Mutations in an antibody Fv designed against an HTH luxR-type protein

The target was an HTH luxR-type domain-containing protein from Alphaproteobacteria: MYRFDNEAVQLTARELDVLRFVAMGRSAKETAIELNIAPCTVERHVENVRLKTRTRNRAHMIAHVIREGLLQLQQ

The starting Fv, with its heavy chain (HC) and light chain (LC) each numbered sequentially: VH: QVQLVQSGAEVKKPGSSVKVSCKASGGFKNINVIHWVRQAPGQGLEWIGRILLTLGYTNYNQKFKGRATITADKSTSTAYMELSSLRSEDTAVYYCARIKMRDDLPEDYWGQGTLVTVSS VL: QIQLTQSPSSLSASVGDRVTITCSASSSLDEVYWYQQKPGKAPKAWIYYTDTLASGVPSRFSGSGSGTDYTLTISSLQPEDFATYYCQQVDYLPFTFGGGTKVEIK

Structure prediction before any mutation:
């Protein structure tokens, strides 16, 4: 029997930074201001995470990354 | 022009703690993240951790987890790094820095460094 | 954690020499950063995103690479270029630096 147990999703530092704000309910514009980057850059990182996690939409993506331990909100 | 200005040199005994400050002379407006990096005499650069200024969220190099605490005070535009349970191998110059990542708007800024000497 | 291995750790060169410094990553990266450091001074950002020179950096410097292998090249070494050069990755936490390459006068 054969399986791939280690198909790890690895998020970049920037993707994690964006997700922390988005998961707290911040808009792309608010996140861009907080991180001092362009709003389209924020949207690009969100889409990259969605594609990496193979999730359907932003709500599904956020739930998935928290459930899987890819994003920790308590600091 | 933004500058990161650090507190002065310190001499500490083993087992004590040190808290280094890093003030942004132009304020935090154009700085999103402060990093802490150290360099032992004659050695290379070592990343300690960082703080995302608006949320206060921190990330640490696991080597320092449990001993390093990074904080910031927005009202004074000052970041801090505290290292506890000091040992002789913690003797180093400690830098605060804003490190520019791709697509970042703010530029790279480095503090002048703070020498921390741990000796008995 | 991504290890960055710089080679060589030090080199001796003459003014006018072509110098190449390598940075090898334990895992594939999108880019690396290069810093120049002179004794007693803080590091200075030198090359961003593999190949983009920081403001004020002379055009004799260049950067290249992708994946796990990156280089910094000085086409004709000048007296002010004698320093230690570090690569860094900021793609994945924890951020890491290479061990440095000291460029010395021959």
């Amino acid at each position: 029997m054969y399986r791939f147990d280690n198909e790890a999703v690895q998020l970049t530092a920037r993707e994690l930074d964006v997700l922390r704000f988005v998961a707290m309910g911040r808009s792309a514009k608010e996140t861009a201001i907080e991180l001092n980057i362009a709003p389209c850059t924020v949207e690009r990182h969100v889409e990259n995470v969605r594609l990496k996690t193979r999730t359907r939409n932003r709500a599904h993506m956020i739930a998935h990354v928290i459930r899987e331990g890819l994003l920790q909100l308590q600091q | 022009q933004v500058q990161l200005v650090q507190s002065g040199a310190e001499v500490k005994k083993p087992g004590s703690s040190v808290k280094v400050s890093c003030k942004a002379s132009g304020g935090f407006k154009n700085i999103n993240v402060i990093h802490w990096v150290r360099q032992a005499p004659g050695q290379g650069l070592e990343w300690i951790g960082r703080i995302l200024l608006t949320l206060g969220y921190t990330n640490y190099n696991q080597k320092f987890k449990g001993r390093a605490t990074i904080t910031a005070d927005k009202s004074t535009s000052t970041a801090y790094m505290e290292l506890s349970s000091l040992r002789s191998e913690d003797t180093a110059v400690y830098y605060c820095a804003r490190i520019k990542m791709r697509d970042d708007l703010p530029e790279d800024y480095w503090g002048q460094g703070t020498l921390v000497t741990v000796s008995s | 954690q991504i290890q960055l291995t710089q080679s060589p750790s030090s080199l001796s060169a003459s003014v006018g020499d072509r110098v190449t410094i390598t940075c090898s990553a334990s895992s594939s990266l999108d880019e690396v950063y290069w810093y120049q450091q002179k004794p007693g001074k803080a590091p200075k950002a030198w090359i961003y995103y593999t190949d983009t020179l920081a403001s004020g950096v002379p055009s004799r410097f260049s950067g290249s690479g992708s994946g796990t292998d990156y280089t910094l090249t000085i086409s004709s070494l000048q007296p002010e270029d004698f320093a230690t050069y570090y690569c860094q990755q900021v793609d994945y936490l924890p951020f890491t630096f290479g061990g440095g390459t000291k460029v010395e006068i021959k």

All structures and effects on binding were computed rather than measured.

Design 1 carried HC I31T and T54D. As a result, much predicted affinity was lost relative to the starting Fv, which served as the reference. HC Ile31 had made no stable contact, while HC Thr54 had rested against target Glu34. The mutant could not be placed reliably on the target, so its contacts were unknown. Repulsion between the new aspartate and Glu34 was a plausible cause, although an effect of I31T could not be excluded.

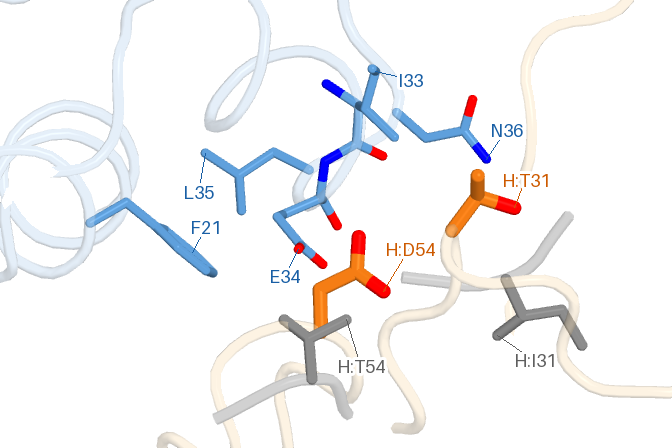
HC T54D and I31T overlaid on the reference pose near target Phe21, Glu34, Leu35 and Asn36, with old side chains in gray, new ones in orange and target residues in blue. Dashes in these pictures mark polar contacts in a single prediction; only those that persist from model to model count as bonds in the text.

Design 2, with HC L55S and P106T in the binder, left predicted binding about as it was. Like the leucine before it, HC Ser55 lay against target Phe21. HC Pro106 had packed against target Asn36, and the threonine hydrogen-bonded to it instead. Both positions kept their partners, which may explain the tolerance. Neither mutation was kept.

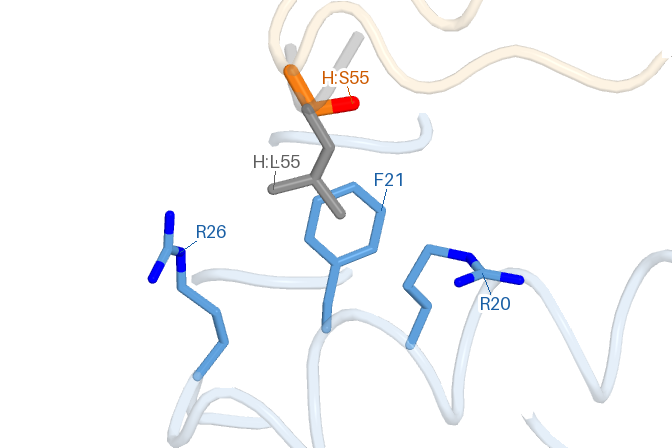
HC L55S with target Arg20, Phe21 and Arg26.

Against the reference, HC N30Q in design 3 was predicted to leave binding essentially unchanged. The asparagine only grazed target Asn36, and the longer amide of glutamine did no more. The reference stayed the same.

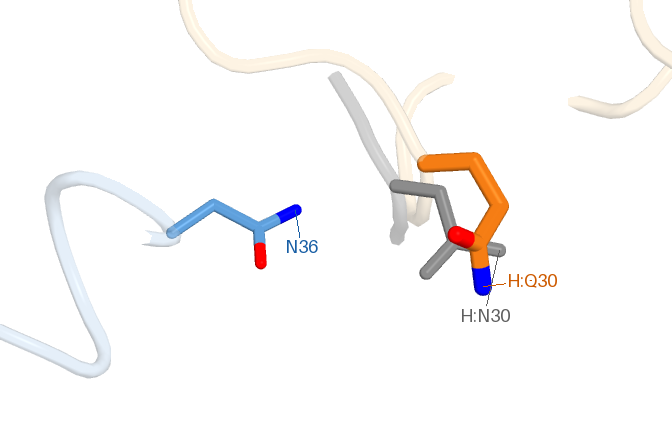
HC N30Q beside target Asn36.

With HC T54H and D103H swapped in, design 4 ended up a weaker predicted binder. HC His54 kept the contact with target Glu34, added packing against Phe21 and hydrogen-bonded to Arg26. HC His103, however, had no lasting partner, whereas the aspartate had touched target Thr41 and formed a salt bridge with Arg44. HC Leu105 also came away from target Ile37. The lost charge pair probably outweighed any gain at position 54, and both mutations were dropped.

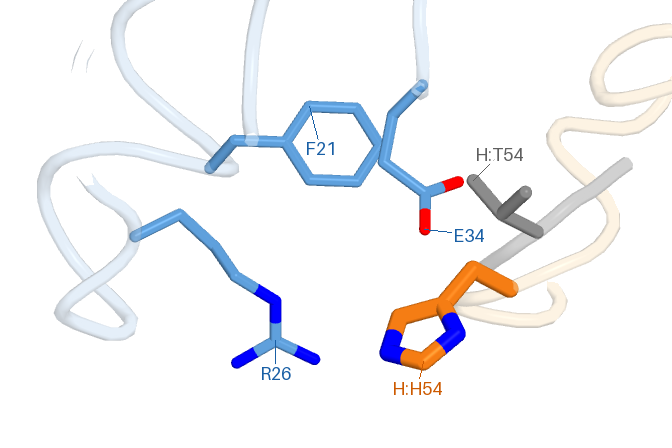
HC T54H among target Phe21, Arg26 and Glu34.

The annotation for design 5, HC Y57N, was strongly affinity-reducing in the prediction. HC Tyr57 had lain against target Arg20 and Gln75 and hydrogen-bonded to Arg20. With asparagine, no dependable binding arrangement emerged. A short amide can form hydrogen bonds but lacks the broad face of a ring, which suggested that the packing mattered. The tyrosine stayed.

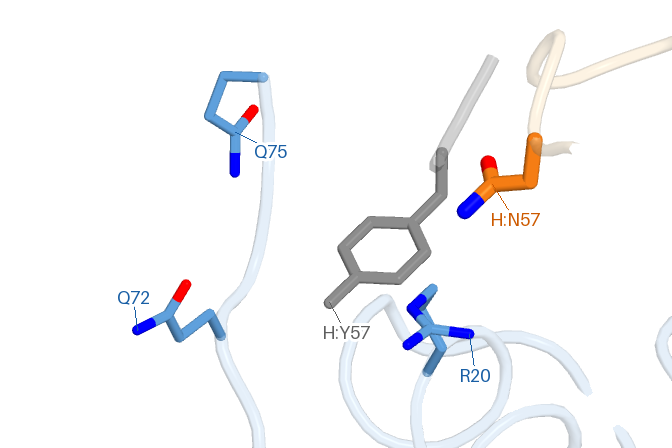
HC Y57N with target Arg20, Gln72 and Gln75.

Design 6 combined HC Y57L with LC Y92M. The predicted outcome was a large loss of affinity. The mutations removed the HC ring that met target Arg20 and Gln75 and the LC ring that covered target Gln10, Leu11 and Thr12. The resulting complex was too uncertain to interpret. Aliphatic side chains seemed poor substitutes, but the loss could not be divided between the sites, and neither mutation was retained.

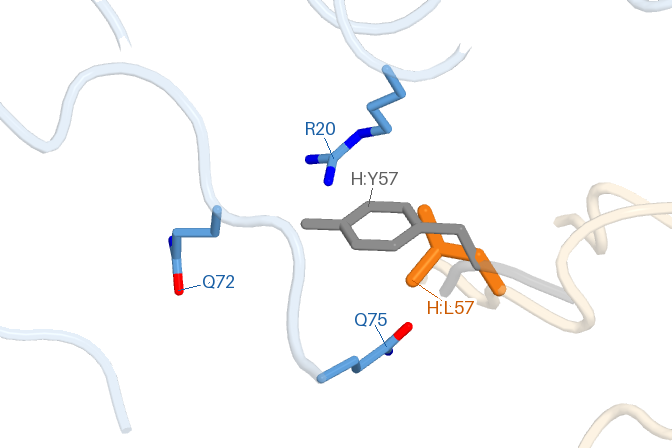
HC Y57L near target Arg20, Gln72 and Gln75.

As a result of HC K29N in design 7, predicted affinity was neither appreciably gained nor lost. Lysine and asparagine each only brushed target Asn36, so the charge at this peripheral position appeared to matter little. The starting Fv remained the reference.

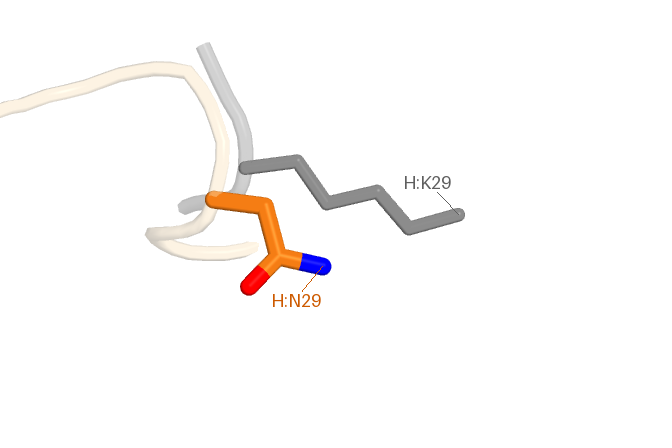
HC K29N, with no target residue near enough to be shown.

Design 8, with HC G56N and Y57K in the binder, greatly weakened predicted binding and was set aside. HC Gly56 had only skimmed target Gln75, and the mutant gave no trustworthy pose. Lysine both removed the ring and would have brought a positive charge toward target Arg20. That fitted the earlier losses at HC position 57, though replacing a loop glycine might also have caused strain.

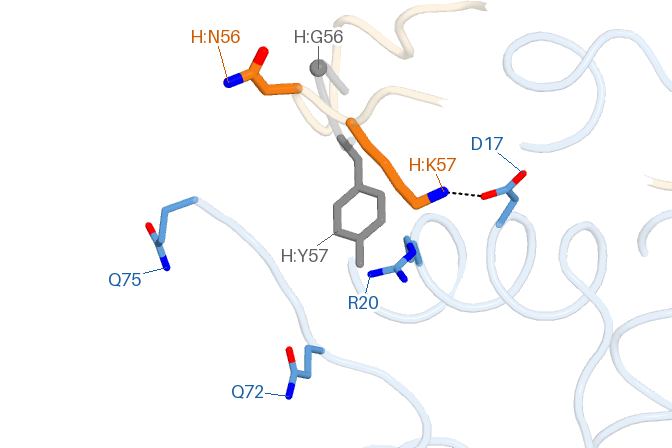
HC G56N and Y57K with target Asp17, Arg20, Gln72 and Gln75.

Against the reference, HC Y57F in design 9 was predicted to give a better binder. Phenylalanine gave up the hydrogen bond to target Arg20, but kept the packing against Arg20 and Gln75 and extended it to Gln72. Together with the asparagine, leucine and lysine variants, this implied that the site needed the aromatic ring and could spare the hydroxyl. Flat rings generally pack well against guanidinium and amide groups. Design 9 became the reference.

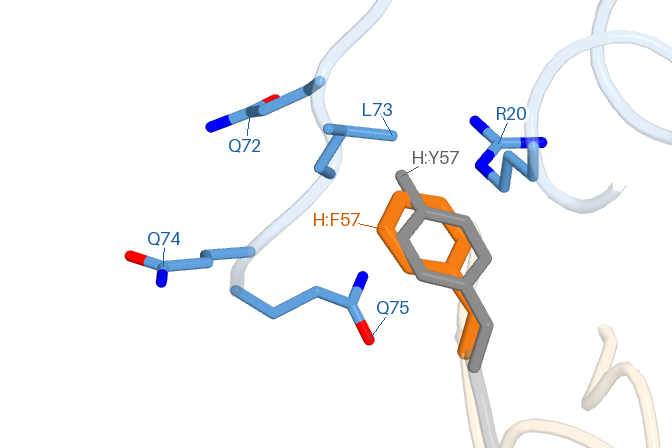
HC Y57F beside target Arg20 and the stretch from Gln72 to Gln75.

With HC L105R and LC D91Q swapped in, design 10 ended up a stronger predicted binder. HC Arg105 preserved the packing and backbone hydrogen bond with target Asn36, but lacked the leucine's contact with Ile37. LC Gln91 preserved the backbone hydrogen bond to target Ala13 and newly leaned on Thr12. HC Arg50 also no longer sat close to the like-charged target Arg20. The added packing or the eased repulsion could have helped, but neither mutation was tested alone. Both were carried forward in the new reference.

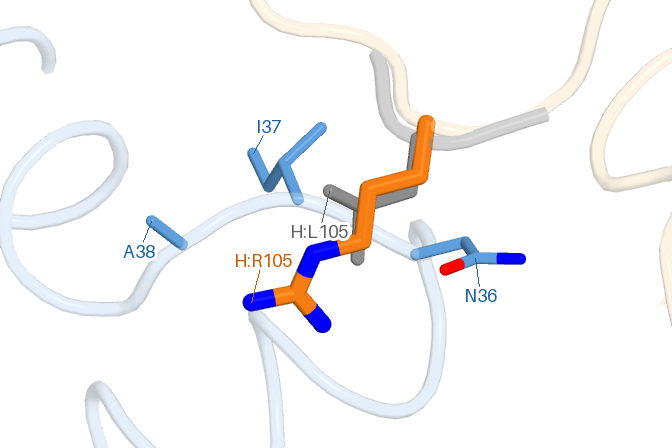
HC L105R alongside target Asn36, Ile37 and Ala38.

For design 11, HC N32L with D103Q, the computed annotation was affinity-reducing. HC Leu32 still touched target Leu35 but could not hydrogen-bond to its backbone as asparagine had. HC Gln103 lay against target Ile37, giving up Thr41 and the salt bridge to Arg44. Elsewhere, HC Thr58 switched from target Gln75 to Gln74, HC Phe57 left Gln75, and HC Met101 left target Arg14. The missing polar interactions at the mutated sites were a likely cause, and design 10 remained the reference.

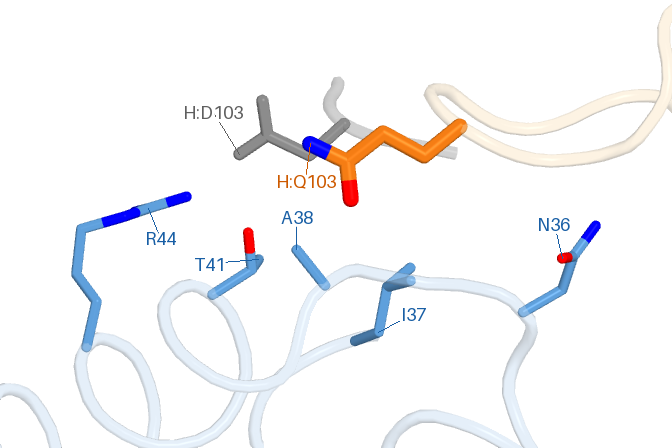
HC D103Q near target Ile37, Thr41 and Arg44.

Design 12 paired HC T54S with D103R. The predicted outcome was a loss of affinity. In the reference, HC Thr54 packed against target Phe21 and Glu34; serine kept the former contact and hydrogen-bonded to the latter. HC Arg103 found no steady partner, consistent with repulsion from target Arg44. HC Met101 and Asp104 both disengaged from target Arg14, and HC Leu52 from target Phe21. New contacts from HC Asn32 to the target Glu34 backbone and from HC Arg102 to target Asn36 apparently did not compensate. The pair was discarded.

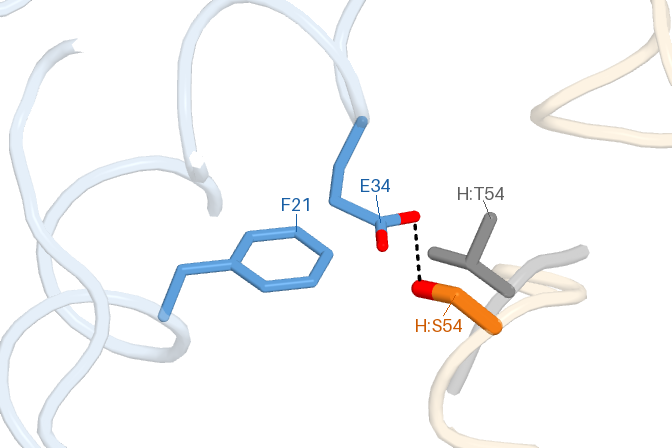
HC T54S with target Phe21 and Glu34.

As a result of LC Q91T in design 13, predicted affinity was lost. Threonine met target Thr12 and the Ala13 backbone just as glutamine had, so the local contacts did not explain the result. Farther away, HC Thr58 lost its backbone hydrogen bond to target Gln75, while HC Thr54 gained a hydrogen bond to target Glu34. The glutamine was retained.

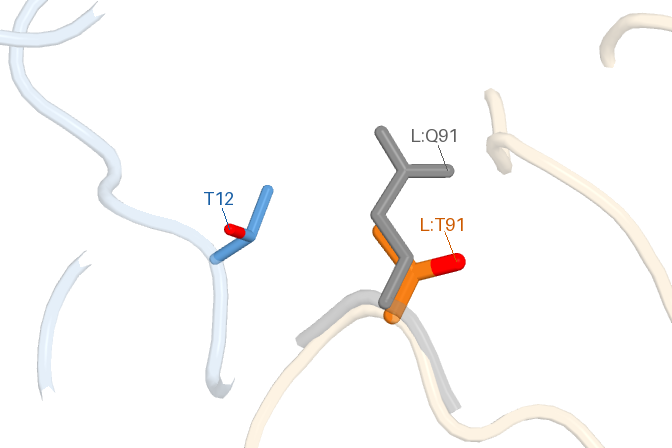
LC Q91T beside target Thr12.

Design 14, with HC T54A and T58A in the binder, strengthened predicted binding. HC Ala54 still reached target Phe21 and Glu34. HC Ala58 lost the threonine's side-chain hydrogen bond to target Gln75 but kept the backbone one. A methyl group therefore seemed sufficient at both sites. The contacts offered no clear reason for the gain, particularly as HC Arg50 was again close to target Arg20. This design became the reference.

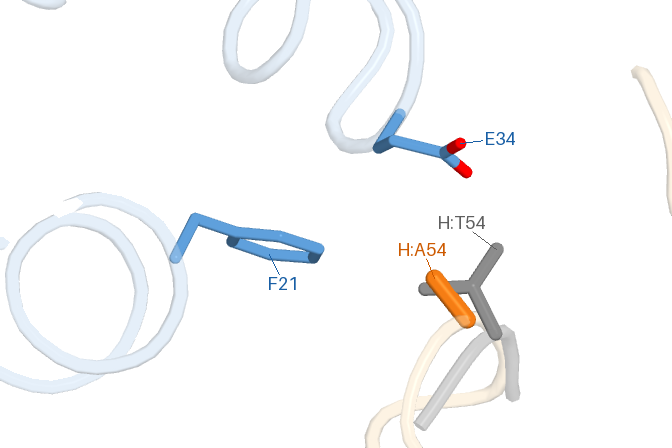
HC T54A next to target Phe21 and Glu34.

Against that reference, HC R102P and R105Y in design 15 were predicted to give a poorer binder. Neither residue at HC position 102 engaged the target consistently. HC Tyr105 packed against target Asn36 and Ile37 but lacked the backbone hydrogen bond that both leucine and arginine had made. HC Asp103 traded its salt bridge with target Arg44 for one with Arg14 and also touched Ile37, while HC Arg98 was no longer near the like-charged Arg14. The rigid proline or the bulky tyrosine may have reshaped CDR-H3, and neither was kept.

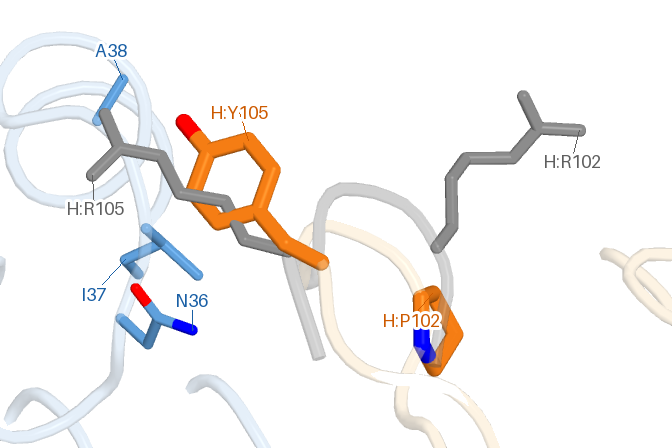
HC R102P and R105Y with target Asn36, Ile37 and Ala38.

Design 14 was the best overall and was predicted to bind far better than the starting Fv, through a confidently modelled interface. It carried HC T54A, Y57F, T58A and L105R, together with LC D91Q.

Its sequence was: VH: QVQLVQSGAEVKKPGSSVKVSCKASGGFKNINVIHWVRQAPGQGLEWIGRILLALGFANYNQKFKGRATITADKSTSTAYMELSSLRSEDTAVYYCARIKMRDDRPEDYWGQGTLVTVSS VL: QIQLTQSPSSLSASVGDRVTITCSASSSLDEVYWYQQKPGKAPKAWIYYTDTLASGVPSRFSGSGSGTDYTLTISSLQPEDFATYYCQQVQYLPFTFGGGTKVEIK

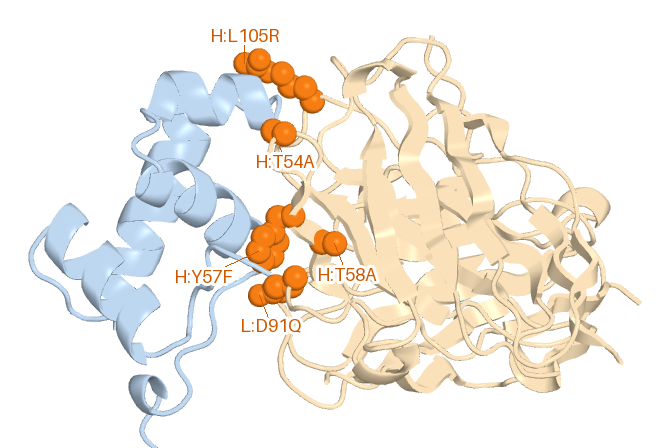
The whole final complex, with the target in pale blue, the binder in pale orange and the side chains changed from the start as orange spheres.

The predictions most clearly favored an aromatic ring at HC position 57 against target Arg20, Gln72 and Gln75, with phenylalanine preferred to tyrosine. Nearby, nonpolar HC Leu52, Ala54 and Leu55 covered target Phe21, although serine was tolerated at 55, and alanines at 54 and 58 were favored as a pair. Complementary charges ran through the preferred interface: HC Asp103 with target Arg44, HC Asp104 with target Arg14, and HC Arg50 with target Asp17.

The favored designs also held the target backbone, at Leu35 through the HC Asn32 side chain, at Asn36 through HC position 105, and at Ala13 through LC position 91. HC Arg105 and LC Gln91 were favored together, with glutamine preferred to threonine, while LC Tyr92, Leu93 and Phe95 supplied packing along target Gln10 to Ala13. The predictions argued against removing the ring at HC 57. On the evidence of paired mutations only, they also disfavored replacing HC Asp103, placing an acid beside target Glu34, and altering CDR-H3 in ways that broke its backbone bond to target Asn36.